Our target is a thiamine-binding protein domain-containing protein from the saccharomyceta fungi, or possibly one domain of it. The site spans a helix, the loop that follows it and neighbouring strands, with other helices at its edges.

The target sequence is: MVCTLPCLADVCVIPIGTGSASVSDEVTLVTRLAQQSPLHTVLHSAGTTIEGPWNEVMELIGQFHEALHKSGVVRIQSDIRVGTRTDKSQSPEDKVNIVKKKLAQAQNE

The binder is an antibody Fv, numbered sequentially along each chain, and it starts as: VH: EVQLVQSGAEVKKPGSSVKVSCKASGGTLNNDAVSWVRQAPGQGLEWMGGIAFIIAVTNYAQKFQGRVTITADESTSTAYMELSSLRSEDTAVYYCARRDSQLQAFASWGQGTLVTVSS VL: NFMLTQPHSVSESPGKTVTISCTRSSGEGALYFVYWYQQRPGSAPTTVIYRNDKRLSGVPDRFSGSIDSSSNSASLTISGLKTEDEADYYCQSSDFKLKSRVFGGGTKLTVL

Predicted starting complex, target first:
């Protein structure tokens, strides 16, 4: 049975053994895949946040690895943090907006 | 707010091609995708394809694969949709819609372009 | 692609509440990231709800969206109906495998 549990994943794709300290080509390739995806993706300085059903989110992350390997990267490690909840939906923007609202409320108390 | 202005109505013969433009004003499309959606008279909305504007990555609906070409011109903030080998059933209003990258939603729609295909 | 089924038409009186359904037709895949568009006669569509339940800026709070995973369906609910709400309403979701967008057939809302 395919897992379709809604999730929010934060992924940092780390190419290993490229012979260069720069990873700008690898980040560009991952960005292309994220932007063409119908999943909700947010690029940030430490990686990419992806929202969607579990199976589709993990498939997209797998596609990052596949594309980089096809481009010549031999070894890749990804740091992935995945959150799930069942009481409401939450987007990357909602997490930031909720914190800003709580900070404003705390200042008024 | 980004507004999308499309090119004017066109009348085409079967077998020809049409190219519709969609120009952004009041902002840029640099972080956005543009989709093309058509609507035949009296019918519903049908997604044709789209382009992630700056990187020029396209996706096309299977029905239109091979007949549709979607392009972007960053310097003029304009997207284009070209549909070839026109048939009478391609008579429709063609809309462009801007997919905001943060919302992942069509935040603005063009006014529509009527393309009529008749002999 | 899968299909999204909407009722062809719905009608209700001003001040009342209407719900428009959108049901995914096939497969094991869940309905996710549902969008709702309003189209008045002779006009371009406008976005009302994005990503299941979020209102686009400027949309009145009497419009709400929801998704029901058990029935693989989504709903647009309009409370306090006004005559200006009379329009066609389309749901839309994504086929993640084909990287495509799928629209429902549309629902004509009549406010009597």
């Amino acid at each position: 049975m395919v897992c379709t549990l809604p999730c929010l994943a934060d992924v940092c794709v780390i190419p290993i053994g490229t012979g260069s300290a720069s990873v700008s080509d690898e980040v560009t390739l991952v960005t292309r895949l994220a932007q063409q995806s119908p999943l909700h993706t947010v690029l940030h300085s430490a990686g990419t946040t992806i929202e969607g059903p579990w199976n589709e989110v993990m498939e997209l992350i797998g596609q990052f690895h596949e594309a980089l390997h096809k481009s010549g990267v031999v070894r890749i490690q990804s740091d992935i943090r995945v959150g799930t909840r069942t009481d409401k939906s939450q987007s990357p923007e909602d997490k930031v907006n909720i914190v800003k609202k709580k900070l404003a409320q705390a200042q008024n108390e | 707010e980004v507004q999308l202005v499309q090119s004017g109505a066109e009348v085409k013969k079967p077998g020809s091609s049409v190219k519709v433009s969609c120009k952004a004003s009041g902002g840029t499309l640099n972080n956005d995708a543009v989709s093309w959606v058509r609507q035949a008279p009296g019918q519903g909305l049908e997604w044709m394809g789209g382009i992630a504007f700056i990187i020029a990555v396209t996706n096309y609906a299977q029905k239109f694969q091979g007949r549709v070409t979607i392009t972007a011109d960053e310097s003029t903030s304009t997207a284009y949709m070209e549909l070839s080998s026109l048939r009478s059933e391609d008579t429709a209003v063609y809309y462009c819609a801007r997919r905001d990258s943060q919302l992942q939603a069509f935040a603005s729609w063009g006014q529509g372009t009527l393309v009529t295909v008749s002999s | 692609n899968f299909m999204l089924t909407q009722p062809h038409s719905v009608s209700e009186s001003p001040g009342k509440t209407v719900t428009i359904s959108c049901t995914r037709s096939s497969g094991e895949g869940a309905l996710y990231f549902v969008y709702w568009y309003q189209q008045r006669p002779g006009s371009a569509p406008t976005t009302v709800i994005y990503r299941n339940d979020k209102r686009l800026s400027g949309v009145p709070d009497r419009f709400s969206g929801s998704i029901d995973s058990s029935s693989n369906s989504a709903s647009l609910t309009i409370s306090g109906l006004k005559t200006e709400d009379e329009a066609d309403y389309y749901c839309q979701s994504s086929d993640f495998k084909l990287k495509s967008r799928v629209f429902g057939g549309g629902t004509k809302l009549t406010v009597l």

The heavy-chain loops sit mainly along the helix carrying target R32, Q35 and Q36. The light-chain loops cover a mixed surface, where target P38, L39 and P53 lie near H40 and the acidic E51 and E93. Every structure and every shift in binding here is a computational prediction, unconfirmed by measurement.

We begin with light-chain R51Q, in CDR-L2. The arginine rests against target H40 and forms a salt bridge with E93. The predicted call is reduced binding, so the start remains the running best. The glutamine cannot be placed with confidence, but a neutral amide cannot form that salt bridge, which probably explains the loss.

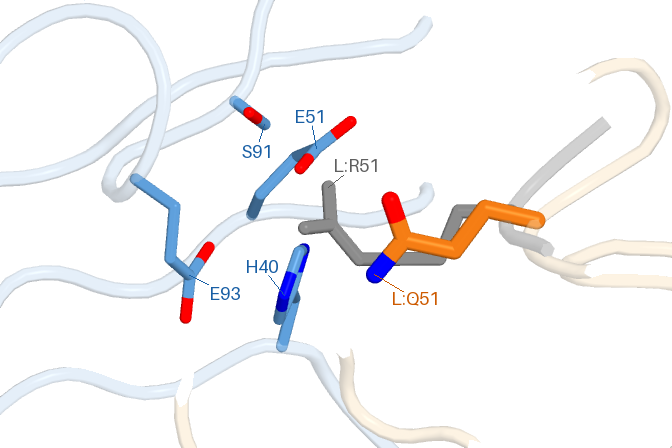
Light-chain R51Q, with the old side chain gray, the new one orange, and target H40, E51, S91 and E93 blue. The close-ups each come from a single predicted structure, whose polar contacts are dashed; a bond that most other predictions lack is treated as absent in the text.

Next is heavy-chain I55F, in CDR-H2, where isoleucine leans on target R32. In silico, affinity improves, and this becomes the running best. The phenylalanine meets target T31 and the pose shifts: heavy-chain A52 reaches target Q35, and heavy-chain V57 reaches both R32 and Q35. A hydrogen bond from heavy-chain R99 and some light-chain packing on target H40 are lost. The larger ring may seat the loop better along the helix.

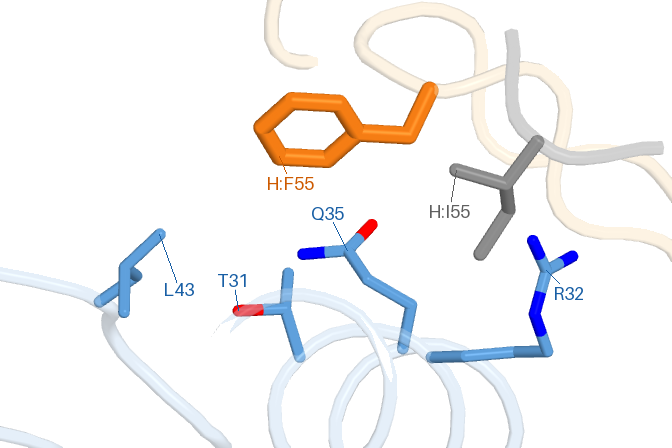
Heavy-chain I55F beside target T31, R32, Q35 and L43.

Round three pairs heavy-chain A52V with heavy-chain Q104N. The alanine, in CDR-H2, touches target Q35, and the glutamine, in CDR-H3, touches H40. The binder carrying both is predicted to outperform the running best, so both go forward. Valine and asparagine keep those contacts, and the asparagine adds hydrogen bonds to the backbone of target P38 and L39. Heavy-chain N59 now bonds to target Q36, and heavy-chain R99 regains the Q35 backbone. The shorter amide seems to suit the target loop, though we cannot divide the credit between the replacements.

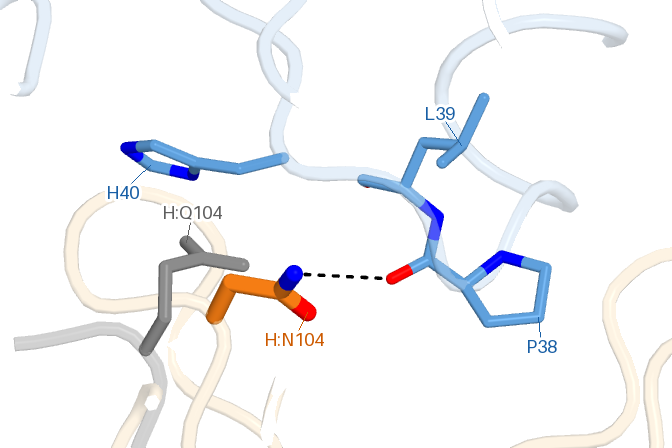
Heavy-chain Q104N with target P38, L39 and H40.

Now take light-chain A30L, in CDR-L1, where alanine touches target T4. As far as predicted binding goes, the replacement is about neutral, and alanine stays. Leucine reaches target P53 as well as T4, while heavy-chain R99 loses a backbone bond to target S37. There appears to be room for bulk here, with little reward for it.

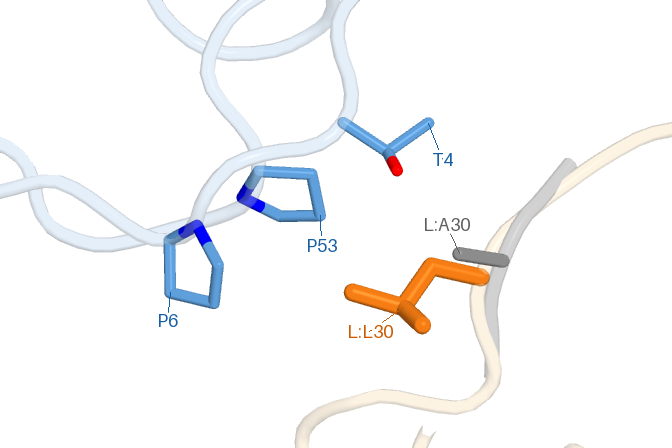
Light-chain A30L near target T4, P6 and P53.

Round five is light-chain R51S. In the running best, this arginine both packs against and hydrogen-bonds to target H40, and it pairs with E51 and E93. Per the model, binding moves downward, so we keep arginine. Serine makes no lasting contact, and three heavy-chain hydrogen bonds to the target backbone disappear. As with glutamine, the likely problem is that an acidic patch loses its positive partner.

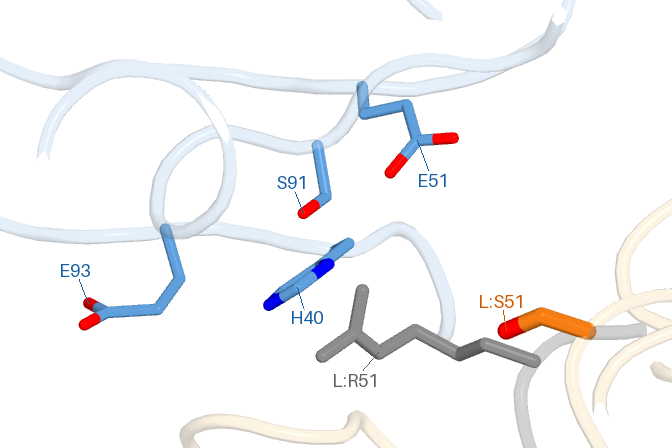
Light-chain R51S with target H40, E51, S91 and E93.

Then come heavy-chain T58R and light-chain F96Y. The threonine only grazes target Q36, while the phenylalanine, in CDR-L3, lies across target P38, L39, P53 and E56. When both enter the running best, modelled binding declines, and neither is kept. The arginine still only grazes Q36. The tyrosine loses P53, and light-chain K97 loses its salt bridge to target E56. A hydroxyl may sit poorly on this largely nonpolar patch, although the arginine could also contribute.

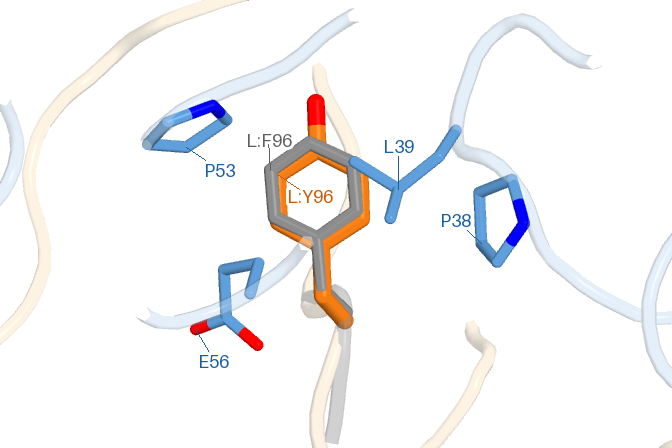
Light-chain F96Y against target P38, L39, P53 and E56.

We look next at light-chain R51N with light-chain S94Y. The arginine engages target H40, E51 and E93, and the serine, in CDR-L3, touches P38. The prediction is greatly reduced binding, and the running best stands. Asparagine just brushes H40, with both salt bridges gone. Tyrosine still meets P38, but three CDR-H2 contacts with the target helix are lost. The missing charge fits the earlier rounds, and the bulky tyrosine may add to the damage by displacing the binder.

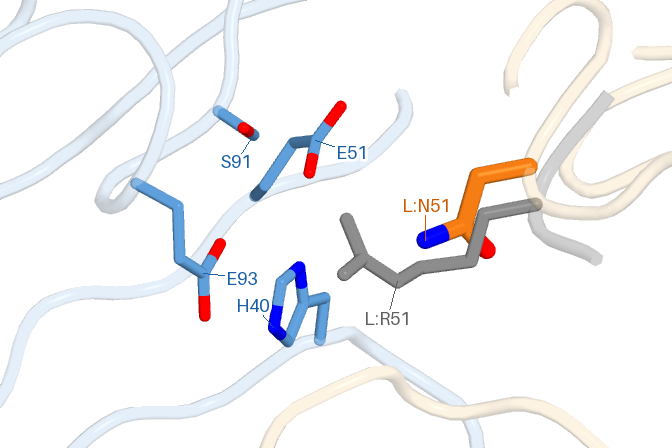
Light-chain R51N beside target H40, E51, S91 and E93.

Round eight replaces two phenylalanines, through heavy-chain F55L and light-chain F33Y. The first touches target T31 and R32; the second, in CDR-L1, nestles among target L39, H40, E51 and G52. Computed affinity falls far below the running best, and both are dropped. Leucine keeps T31 and bonds to R32 through its backbone. Tyrosine hydrogen-bonds to E51 but gives up L39, H40 and G52. Trading broad packing for one polar bond looks costly, though this round does not isolate it.

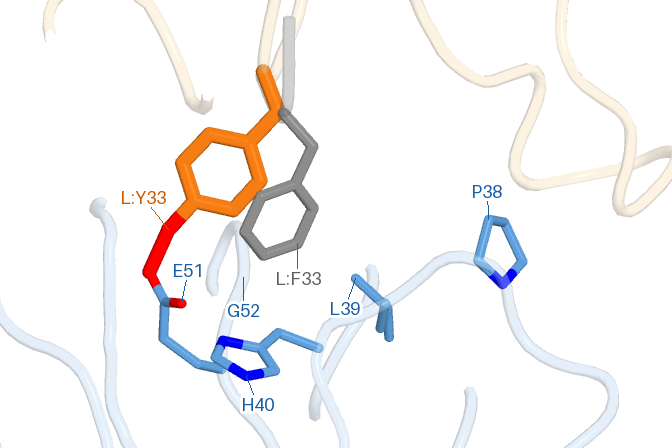
Light-chain F33Y among target P38, L39, H40, E51 and G52.

Heavy-chain R99S takes us to CDR-H3, where arginine hydrogen-bonds to the backbone of target Q35 and S37. This binder underperforms the running best in predicted binding, so arginine remains. Serine finds no stable partner, and heavy-chain N104 loses its bond to target P38. Presumably serine is too short to reach the backbone carbonyls at the end of the helix.

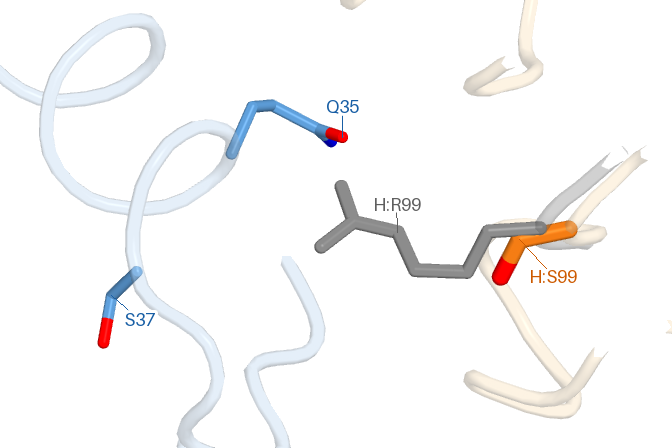
Heavy-chain R99S with target Q35 and S37.

Round ten combines light-chain A30V and light-chain F33Y. The alanine touches target T4, and the phenylalanine touches L39, H40, E51 and G52. For modelled binding, the pair is strongly detrimental, and we leave it behind. Valine keeps T4. Tyrosine again holds only E51, and light-chain R51 loses its salt bridge to that same glutamate. Since leucine was tolerated at light-chain position 30, suspicion falls on the tyrosine, whose hydroxyl may pull the ring out of place.

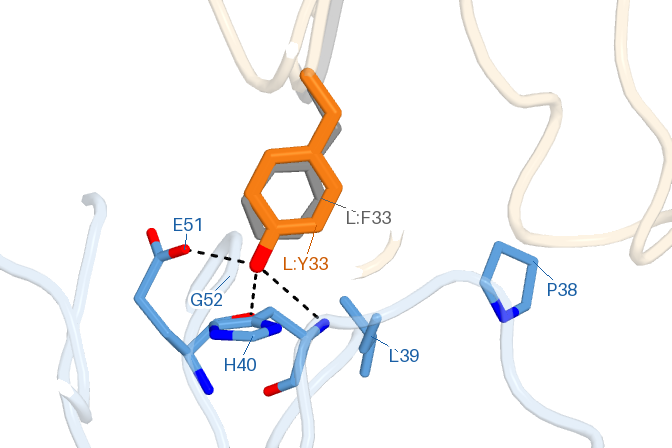
Light-chain F33Y beside target L39, H40, E51 and G52.

Now we try heavy-chain R99N with light-chain F33D. The arginine bonds to the backbone of target Q35 and S37, and the ring covers the patch around target H40 and E51. According to the model, binding moves sharply downward, leaving the running best unchanged. Asparagine makes no consistent contact, and aspartate loses the ring's packing while putting a negative charge near target E51. Lost reach, lost packing and repulsion could all contribute.

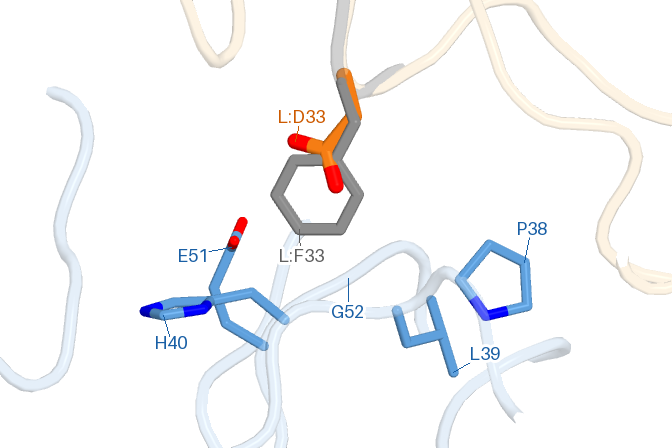
Light-chain F33D with target P38, L39, H40, E51 and G52.

Round twelve brings heavy-chain F55I and light-chain F96L. The first ring rests on target T31 and R32, the second on P38, L39, P53 and E56. With both introduced, predicted binding declines steeply, so the rings stay. Isoleucine holds only R32, and heavy-chain V52, V57 and N59 each lose a contact with the helix. Leucine keeps all four partners, so its contacts alone do not explain any share it has in the loss.

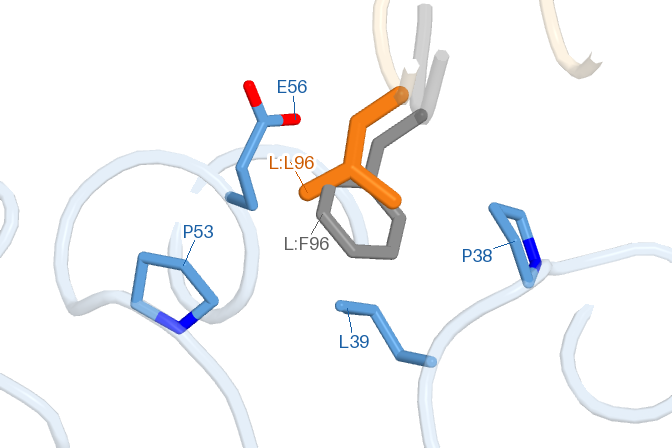
Light-chain F96L against target P38, L39, P53 and E56.

We turn to heavy-chain S101T, in CDR-H3, and light-chain D95I, in CDR-L3. The serine skims target Q35 and T41, and the aspartate skims P38. The predicted call is enhanced binding, and both join the running best. Threonine now packs against Q35, plausibly through its extra methyl group, while isoleucine remains marginal at P38. Heavy-chain V52 gains target Q36, heavy-chain F55 gains T28, and light-chain F96 trades P53 for E59. Polar links to target S37 and E56 are lost. Better packing may outweigh them, but either replacement could be responsible.

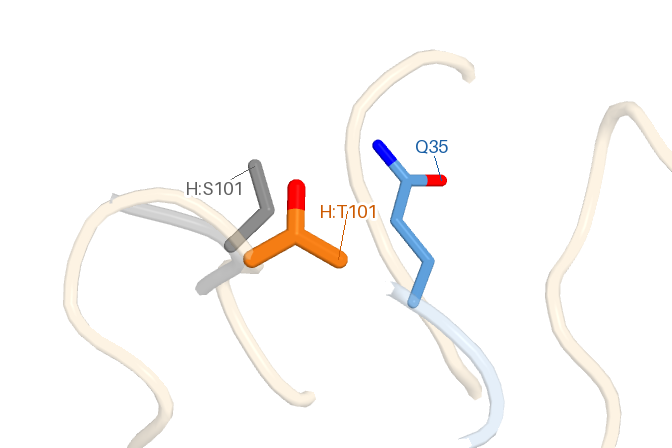
Heavy-chain S101T beside target Q35.

Heavy-chain V52A changes a valine that now touches target Q35 and Q36. In silico, affinity declines relative to the running best, and valine is retained. Alanine reaches only Q35, while heavy-chain N59 loses its bond to target Q36 and heavy-chain T101 loses its packing on Q35. The branched side chain probably fills a space that helps its neighbours meet the helix.

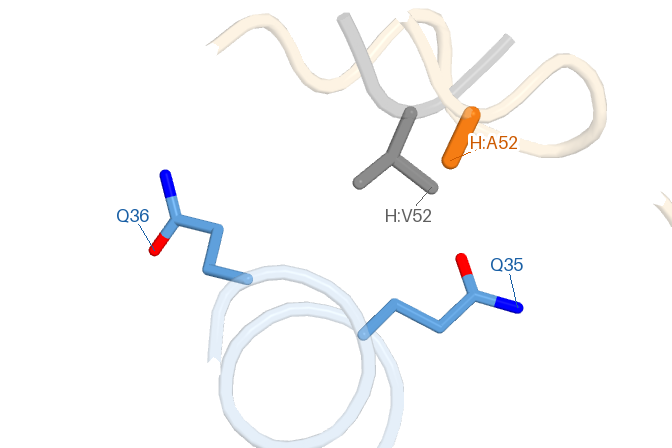
Heavy-chain V52A with target Q35 and Q36.

Round fifteen tests heavy-chain F55I alone, at a ring now spanning target T28 and R32. This binder is predicted to underperform the running best, so phenylalanine stays. Isoleucine keeps only R32, and heavy-chain N59 loses its bond to target Q36. That agrees with round two, and suggests that the ring's greater reach along the helix matters.

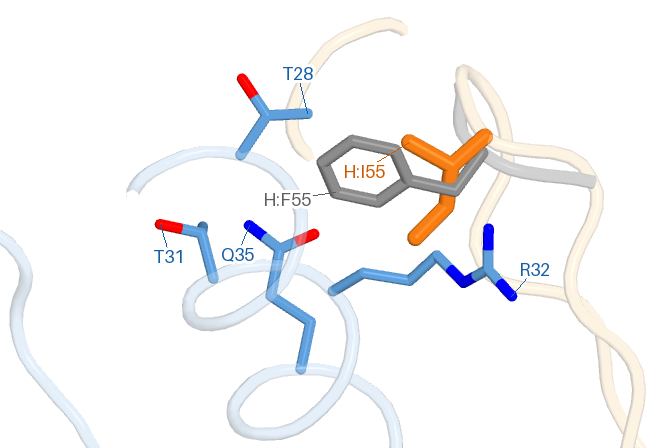
Heavy-chain F55I near target T28, T31, R32 and Q35.

Consider light-chain Y32F, in CDR-L1. The tyrosine lies against target P6, G52 and P53 and hydrogen-bonds to E51. As far as computed binding goes, the replacement is roughly neutral, and we keep tyrosine. Phenylalanine preserves the packing and loses only the hydrogen bond, so the ring seems to do most of the work.

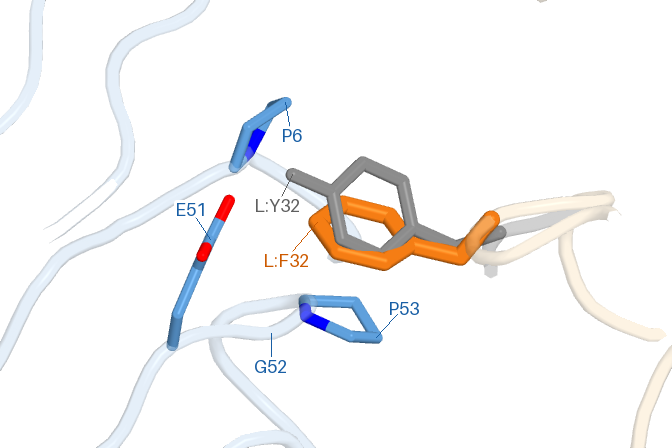
Light-chain Y32F with target P6, E51, G52 and P53.

The best design overall is the one from round thirteen, predicted to bind far better than the start. It carries heavy-chain A52V, I55F, S101T and Q104N, together with light-chain D95I.

Its sequence is: VH: EVQLVQSGAEVKKPGSSVKVSCKASGGTLNNDAVSWVRQAPGQGLEWMGGIVFIFAVTNYAQKFQGRVTITADESTSTAYMELSSLRSEDTAVYYCARRDTQLNAFASWGQGTLVTVSS VL: NFMLTQPHSVSESPGKTVTISCTRSSGEGALYFVYWYQQRPGSAPTTVIYRNDKRLSGVPDRFSGSIDSSSNSASLTISGLKTEDEADYYCQSSIFKLKSRVFGGGTKLTVL

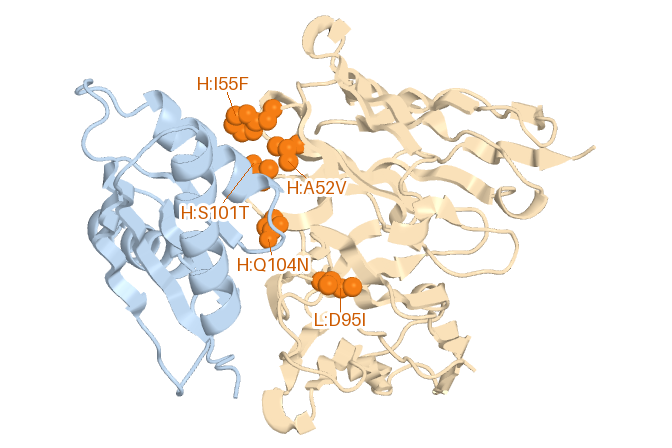
The whole final complex, with the target pale blue, the binder pale orange and the side chains that differ from the start as orange spheres.

So what does this target want from a binder? Along its helix from T28 to Q36, the predictions favor nonpolar packing: phenylalanine over isoleucine at heavy-chain position 55, and valine over alanine at 52. Where the helix turns into a loop, they favor hydrogen-bond donors that reach the target backbone, namely the long heavy-chain R99 and probably heavy-chain N104. That asparagine, heavy-chain T101 and light-chain I95 are supported only as members of pairs.

On the light-chain side, the predictions favor arginine at position 51, facing target H40, E51 and E93, and aromatic rings at positions 32, 33 and 96. Light-chain position 32 accepts tyrosine or phenylalanine, and position 30 accepts alanine or leucine. Light-chain positions 33 and 96 appear to prefer phenylalanine, though that evidence also comes from paired replacements. The changes to avoid, on these predictions, are swapping either arginine for a shorter neutral residue, adding a hydroxyl to those two phenylalanines, and placing a negative charge beside target E51.